User: The target is a bacterial DUF4258 domain-containing protein, or one domain of it: MKITFSRHAKRRGKLYKISEEAVKNILERKNLSQGNHEIIEDIEGFKYPLKIVISVEKDIITVITNYPLKKGRKK
My starting minibinder is: SEEQERRMIERALRDFADMFREELENGNMSIEEMREEFEEFMAELMRRMPNVDPEEIRRLFRRGLEEVIREYEEN
What is the site like?

Reply: The target's helices present Arg7, His8, Arg11, Arg12, Leu15 and Tyr16, beside strands carrying Asn36, Glu38, Lys51, Ile64 and Tyr67. Every structure and outcome here is computed, with nothing measured in a lab. Substituted residues are the binder's and their contact partners the target's. Each mutant is built on and compared with the incumbent, the best design so far.

User: Glu23 pairs with target Arg12 and Tyr16; Phe41 packs against His8, Ile64 and Thr65. Summarise the consequence of p.Glu23Gln with p.Phe41Trp.

Reply: Greatly reduced predicted binding, with no reliable pose. Lost charge or added bulk could be responsible.

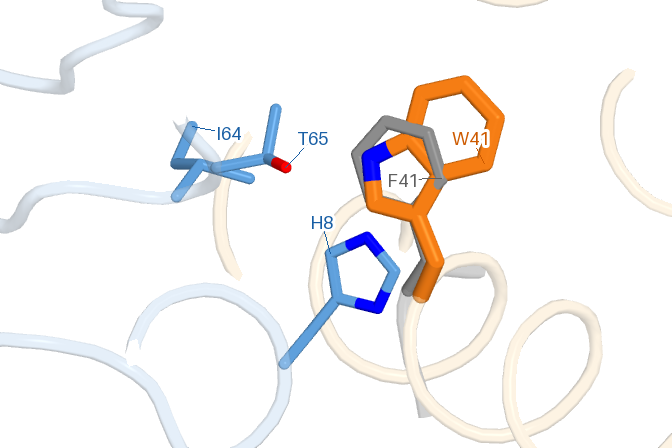
Binder p.Phe41Trp beside His8, Ile64 and Thr65, with the old side chain gray, the new orange and target residues blue. Only one of the repeated predictions is pictured each time, with dashes for its possible hydrogen bonds; the discussion ignores those that don't recur across predictions.

User: Glu37 engages target His8, Arg11 and Arg12; Glu40 touches Arg7. Is p.Glu37Asp with p.Glu40Asp an improvement?

Reply: Yes, a predicted improvement, and the new incumbent. Asp37 adds a backbone hydrogen bond with His8, and Asp40 forms salt bridges with Arg7 and Arg11. Shorter acids seem to fit this basic helix.

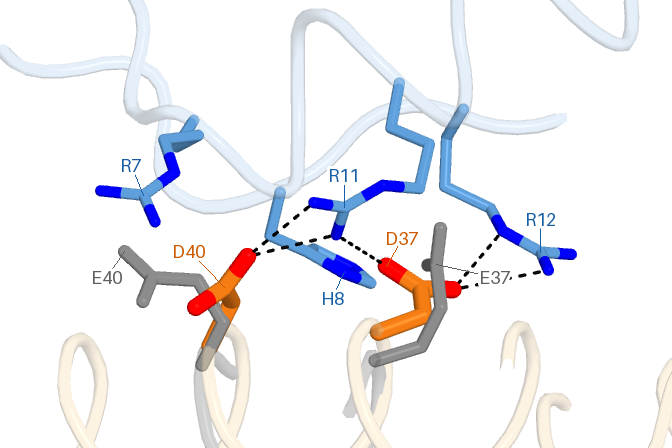
Binder p.Glu37Asp and p.Glu40Asp beside target Arg7, His8, Arg11 and Arg12.

User: Met8 lies against target Asn36, His37 and Glu38. Can I order p.Met8Arg with p.Glu23Gln without losing binding?

Reply: No, predicted binding drops sharply, leaving no dependable pose. Both Gln23 mutants fare badly, which casts suspicion on that substitution without isolating it.

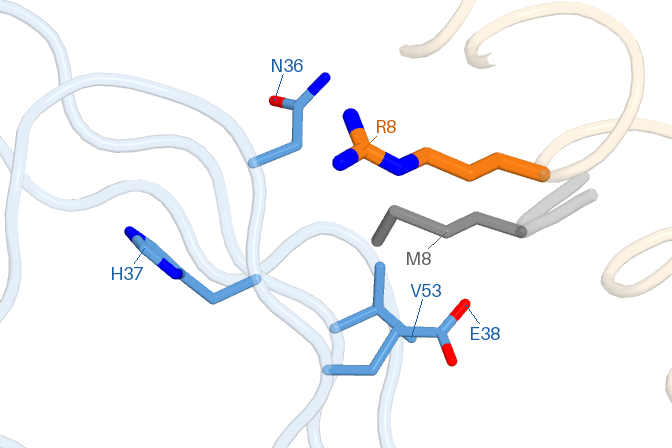
Binder p.Met8Arg beside target Asn36, His37, Glu38 and Val53.

User: Glu5 hydrogen-bonds to target Asn36; Met19 rests on Tyr16 and Tyr67. Would p.Glu5Leu, p.Met19Arg, p.Glu23Asp and p.Asp40Glu together be better or worse?

Reply: Worse, as modelled. Leu5 merely packs against Asn36, and Arg19 leaves Tyr67 while hydrogen-bonding to Tyr16. Asp23 loses Arg12 and Glu40 loses Arg7, so acid length probably matters at both positions.

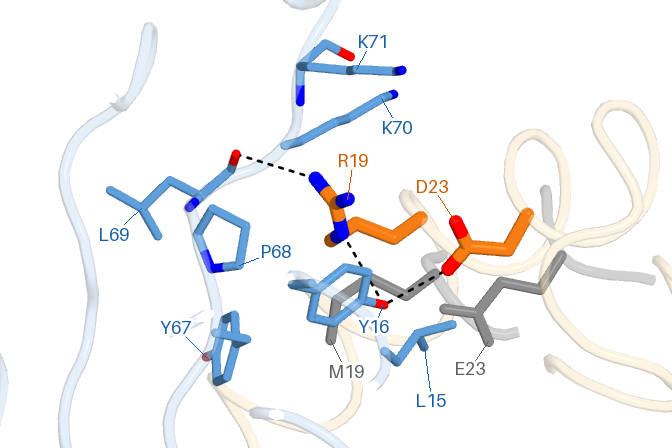
Binder p.Met19Arg and p.Glu23Asp near target Tyr16, Tyr67 and Lys70.

User: Met29 grazes target Arg12 and Leu15. What follows from p.Met8Phe with p.Met29Asp?

Reply: Much weaker predicted binding. Phe8 reaches Val53 and Asp29 pairs with Arg12, but binder Glu5 and Asp15 lose hydrogen bonds. The ring may nudge the first helix out of place.

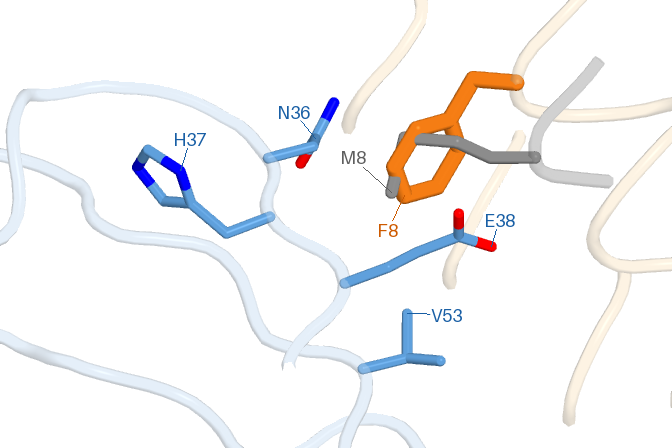
Binder p.Met8Phe beside target Asn36, His37, Glu38 and Val53.

User: Phe16 contacts target His8, Arg12, Thr65 and Tyr67. Does p.Phe16Thr with p.Met19Phe beat the incumbent?

Reply: No, it is a large predicted step backward. Thr16 retains only Arg12, and Phe19 trades Tyr67 for Arg12. Binder Glu23 loses its salt bridge and hydrogen bond, perhaps crowded out.

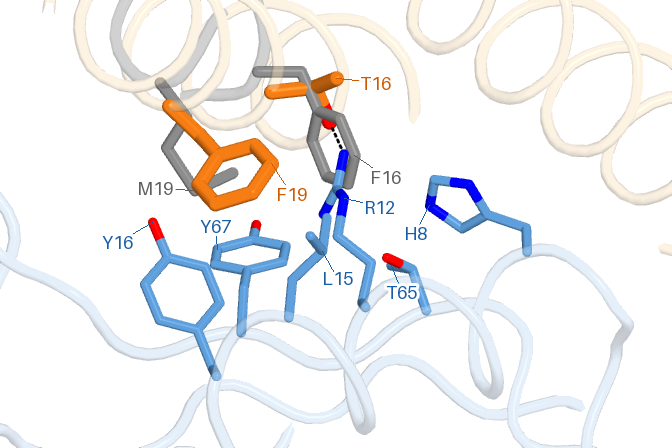
Binder p.Phe16Thr and p.Met19Phe near target Arg12, Tyr16 and Tyr67.

User: Asp37 bridges target Arg11 and Arg12; Arg48 pairs with Glu57 and lies across Ser55, Thr62 and Ile64. Is p.Asp37Asn with p.Arg48Ile safe to order?

Reply: No, binding is expected to fall steeply, and no trustworthy pose emerges. Both substitutions remove salt-bridging charges, so either could matter.

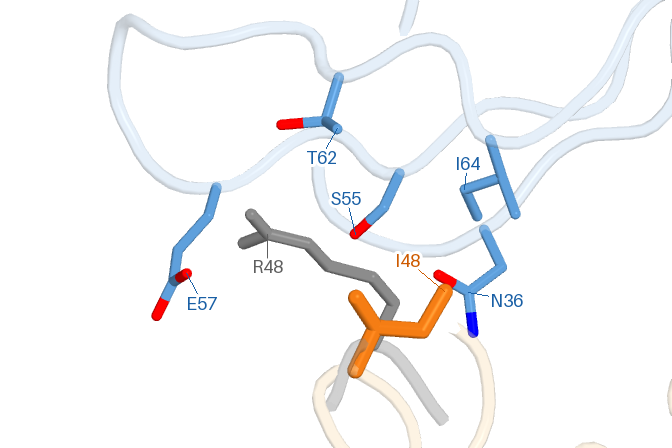
Binder p.Arg48Ile beside target Ser55, Glu57, Thr62 and Ile64.

User: Hypothetically, would p.Met8Gln with p.Phe41Arg, at two packing positions, help or hurt?

Reply: It hurts badly in the prediction, leaving the pose uncertain. Polar replacements probably sacrifice packing, and Arg41 would bring positive charge near an already basic helix.

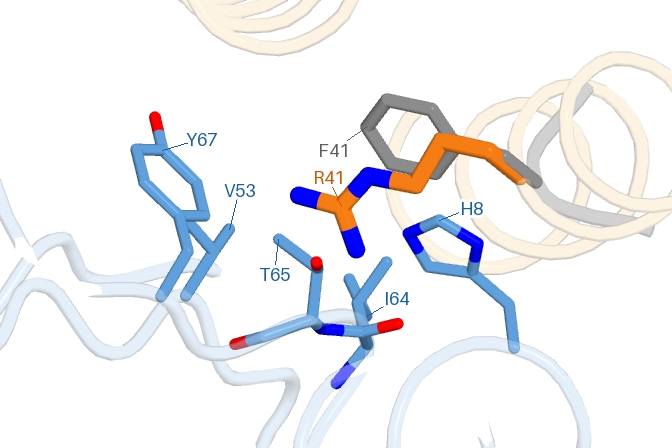
Binder p.Phe41Arg, overlaid on the earlier pose, near target His8, Ile64 and Thr65.

User: Met19 touches target Tyr16 and Tyr67; Glu73 has no lasting contact. Summarise p.Met19Leu with p.Glu73Arg.

Reply: Enhanced predicted binding, so both carry forward. Leu19 keeps both tyrosines and adds Lys70, while binder Asp18 pairs with Lys71. Arg73 stays unengaged, making leucine's fit the likelier, though unproven, explanation.

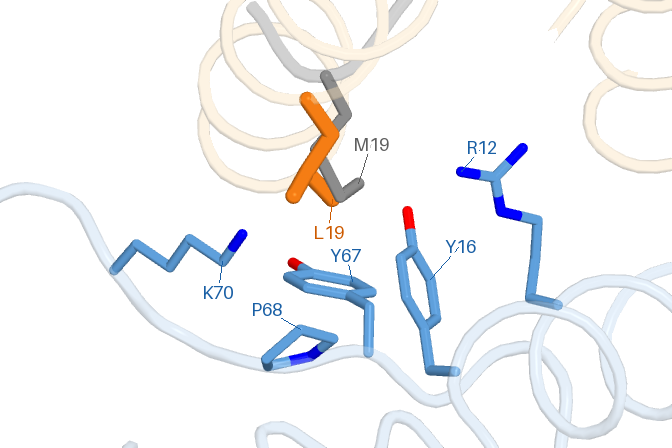
Binder p.Met19Leu beside target Tyr16, Tyr67 and Lys70.

User: Ala12 brushes target Tyr67; Glu44 packs against Ser6 and Ile64. Is combining p.Ala12Asp, p.Phe16Val and p.Glu44Ala an improvement?

Reply: No, a major predicted setback. Asp12 bonds with Lys51 and Tyr67 but sits near acidic Glu38. Val16 keeps only Tyr67, and Ala44 hardly reaches its partners. The packing losses may add up.

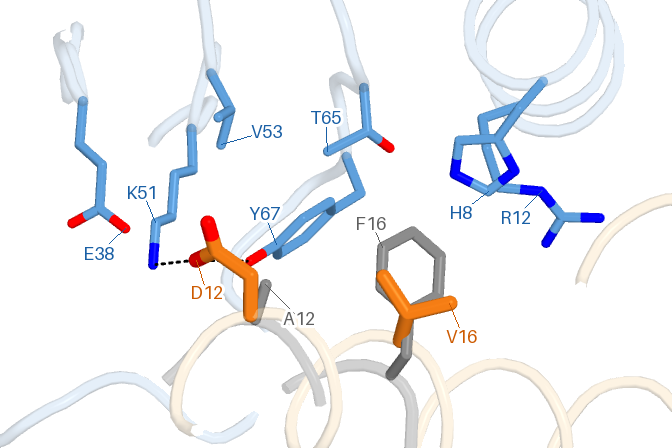
Binder p.Ala12Asp and p.Phe16Val near target Glu38, Lys51 and Tyr67.

User: Glu23 still holds target Arg12 and Tyr16. Can I order p.Phe16Gln, p.Glu23Tyr and p.Met29Trp without worry?

Reply: No, predicted binding drops. Gln16 hydrogen-bonds to Arg12 and Thr65, and Trp29 covers Arg11, Arg12 and Leu15. Tyr23 only packs, and losing the acid's bonds may outweigh those gains.

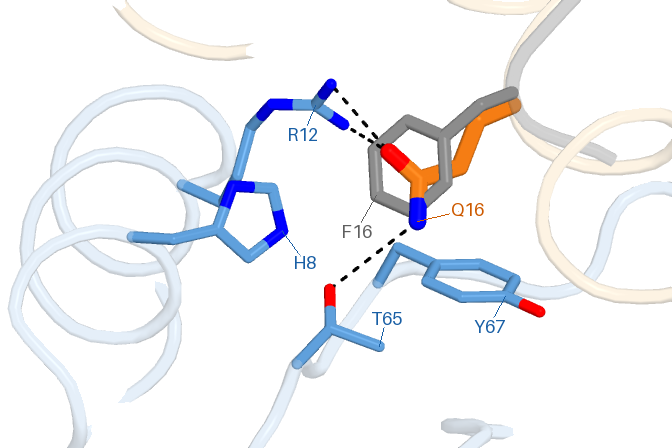
Binder p.Phe16Gln beside target His8, Arg12, Thr65 and Tyr67.

User: Gln4 makes no regular contact; Arg48 pairs with target Glu57. Would p.Gln4Arg, p.Phe16Val and p.Arg48His be better or worse?

Reply: Better, as computed, and this becomes the incumbent. Arg4 hydrogen-bonds to Asn36's backbone, and His48 bonds with Asn36, Ser55 and Glu57. Val16 again touches only Tyr67, so the ring is apparently dispensable here, perhaps offset by those new bonds.

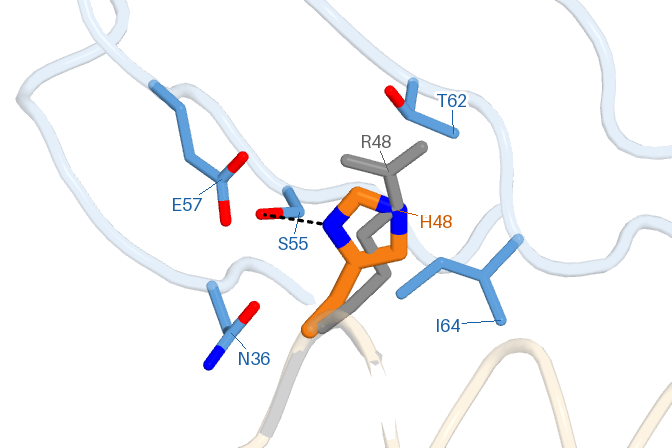
Binder p.Arg48His beside target Asn36, Ser55 and Glu57.

User: Asp15 engages target Lys51 and Tyr67, Phe20 touches Arg12, Asn28 skims Leu15, and Gly64 has no steady partner. Summarise p.Asp15Asn, p.Phe20Met, p.Asn28Arg and p.Gly64Ala together.

Reply: Enhanced predicted binding; all four carry forward. Asn15 keeps Tyr67 without the salt bridge, Met20 keeps Arg12, and Arg28 hydrogen-bonds to Leu15's backbone. Ala64 might steady its own helix. Credit cannot be divided.

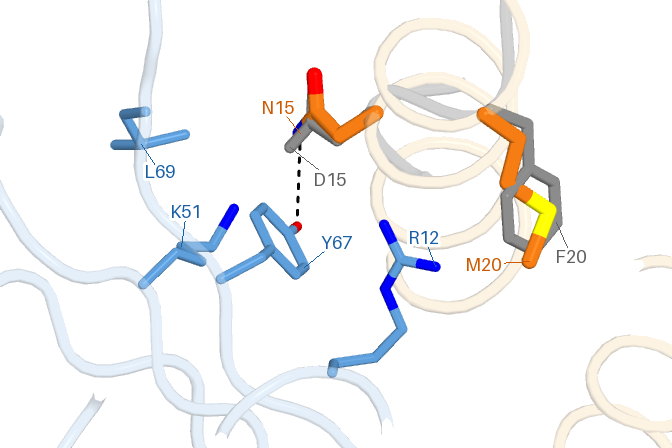
Binder p.Asp15Asn and p.Phe20Met near target Arg12, Lys51 and Tyr67.

User: Arg28 holds target Leu15, and Met29 grazes Arg12. Does p.Arg28Ala with p.Met29Ile improve matters?

Reply: No, it is predicted to be on par, so the incumbent stays. Both new residues just brush Leu15, suggesting Arg28's hydrogen bond contributes little.

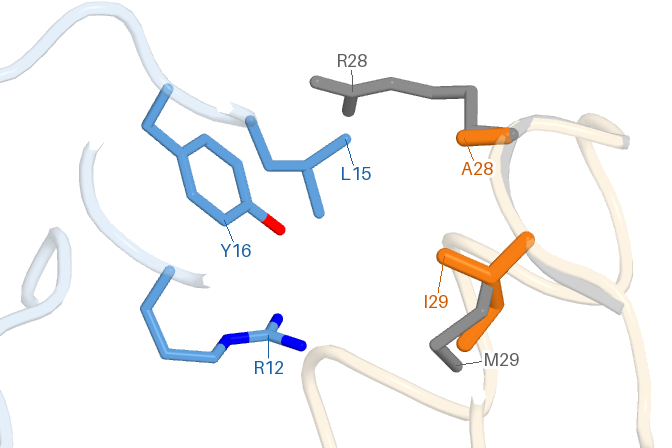
Binder p.Arg28Ala and p.Met29Ile near target Arg12, Leu15 and Tyr16.

User: Glu5 now scarcely reaches target Asn36; Leu45 rests on Ile64. Could I safely order p.Glu5Gln with p.Leu45Met?

Reply: Yes, predicted binding holds steady, though the incumbent remains. Gln5 hydrogen-bonds to Asn36 and Met45 keeps Ile64, while binder His48 loses its Ser55 bond. These changes may cancel.

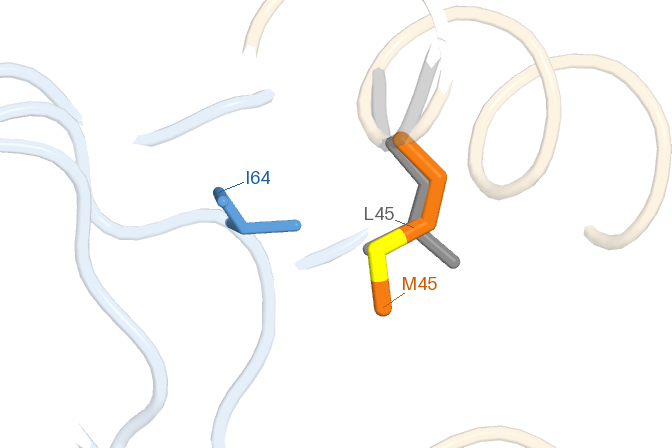
Binder p.Leu45Met beside target Ile64.

User: Arg4 bonds with target Asn36, Arg11 with Glu38, Glu23 with Arg12, and Asp40 with Arg7 and Arg11. Would p.Arg4Tyr, p.Arg11His, p.Glu23Arg and p.Asp40Gly help or hurt?

Reply: The modelled result is far worse, without a credible pose. Stripping two acids and putting arginine opposite target Arg12 probably spoils the charge match.

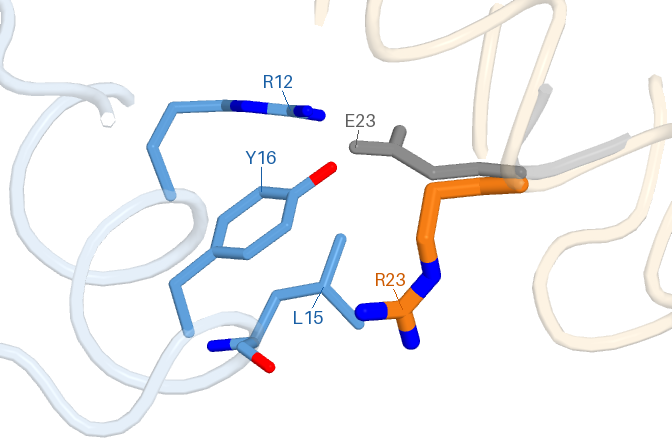
Binder p.Glu23Arg, overlaid on the earlier pose, near target Arg12, Leu15 and Tyr16.

User: Binder Arg11 pairs with target Glu38 but sits near Lys51; Glu2 has no stable contact. Summarise p.Glu2Arg, p.Arg11Asp and p.Glu44Ala.

Reply: Essentially unaltered predicted binding, so none is kept. Asp11 pairs with Lys51 but neighbours Glu38, seemingly swapping one attraction and repulsion for another. Arg2 stays unengaged, and Ala44's thinner packing is tolerated here.

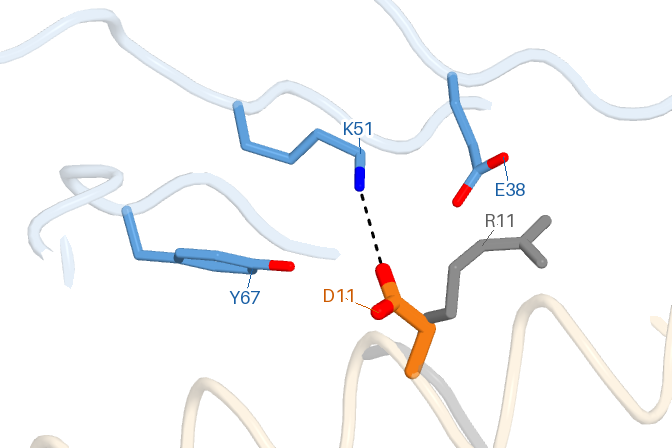
Binder p.Arg11Asp beside target Glu38, Lys51 and Tyr67.

User: Ala12 brushes target Tyr67; Met42 and Met46 lack steady contacts. Is p.Ala12Asp with p.Met42Glu and p.Met46Ile an improvement?

Reply: No, it is level in the prediction, and the incumbent stands. Glu42 and Ile46 remain unengaged. Asp12 again gains Lys51 and Tyr67, possibly offset by Glu38's repulsion. Each substitution from the earlier Asp12 mutant is thus tolerated elsewhere, so that loss probably depended on combination or background.

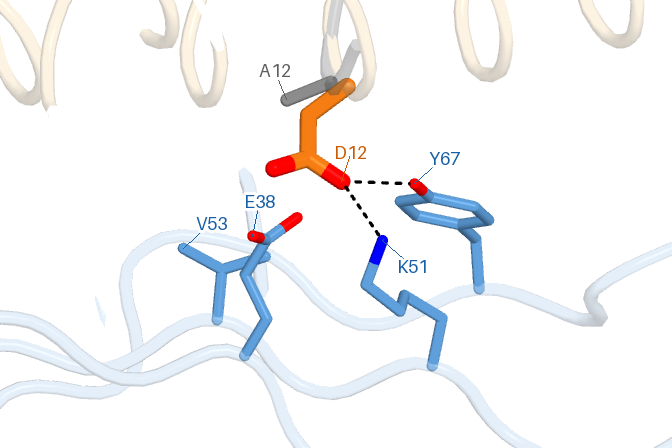
Binder p.Ala12Asp beside target Glu38, Lys51 and Tyr67.

User: Which design is best overall?

Reply: The mutant that introduced Asn15, Met20, Arg28 and Ala64. It also carries Arg4, Val16, Leu19, Asp37, Asp40, His48 and Arg73, and is predicted to bind far better than the start, with a confidently modelled interface: SEERERRMIERALRNVADLMREELENGRMSIEEMREDFEDFMAELMRHMPNVDPEEIRRLFRRALEEVIREYREN

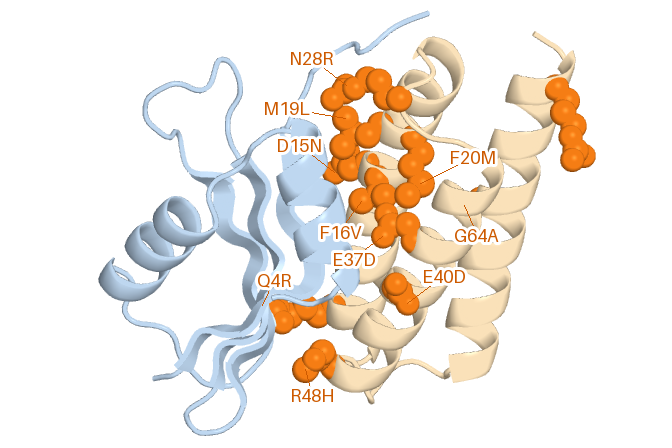
The final complex, with the target pale blue, the binder pale orange and side chains differing from the start as orange spheres.

User: What does this target want from a binder?

Reply: The predictions favor acids facing its basic helix: binder Glu23 against target Arg12 and Tyr16, Asp37 against His8, Arg11 and Arg12, and Asp40 against Arg7 and Arg11. They favor hydrophobic packing from binder Met8 along target Asn36 to Glu38, Leu19 against Tyr67, and Phe41 against His8 and Thr65. Hydrogen bonding suits binder Arg4, Asn15 and His48. Binder position 16 can be small in the right setting, position 28 is permissive, and position 11 accepts either charge.

Avoid neutralising or reversing those acids, shortening Glu23, or replacing Met8 or Phe41 with bulkier or polar residues. Every mutant doing so has weaker predicted binding, although each carries other substitutions too.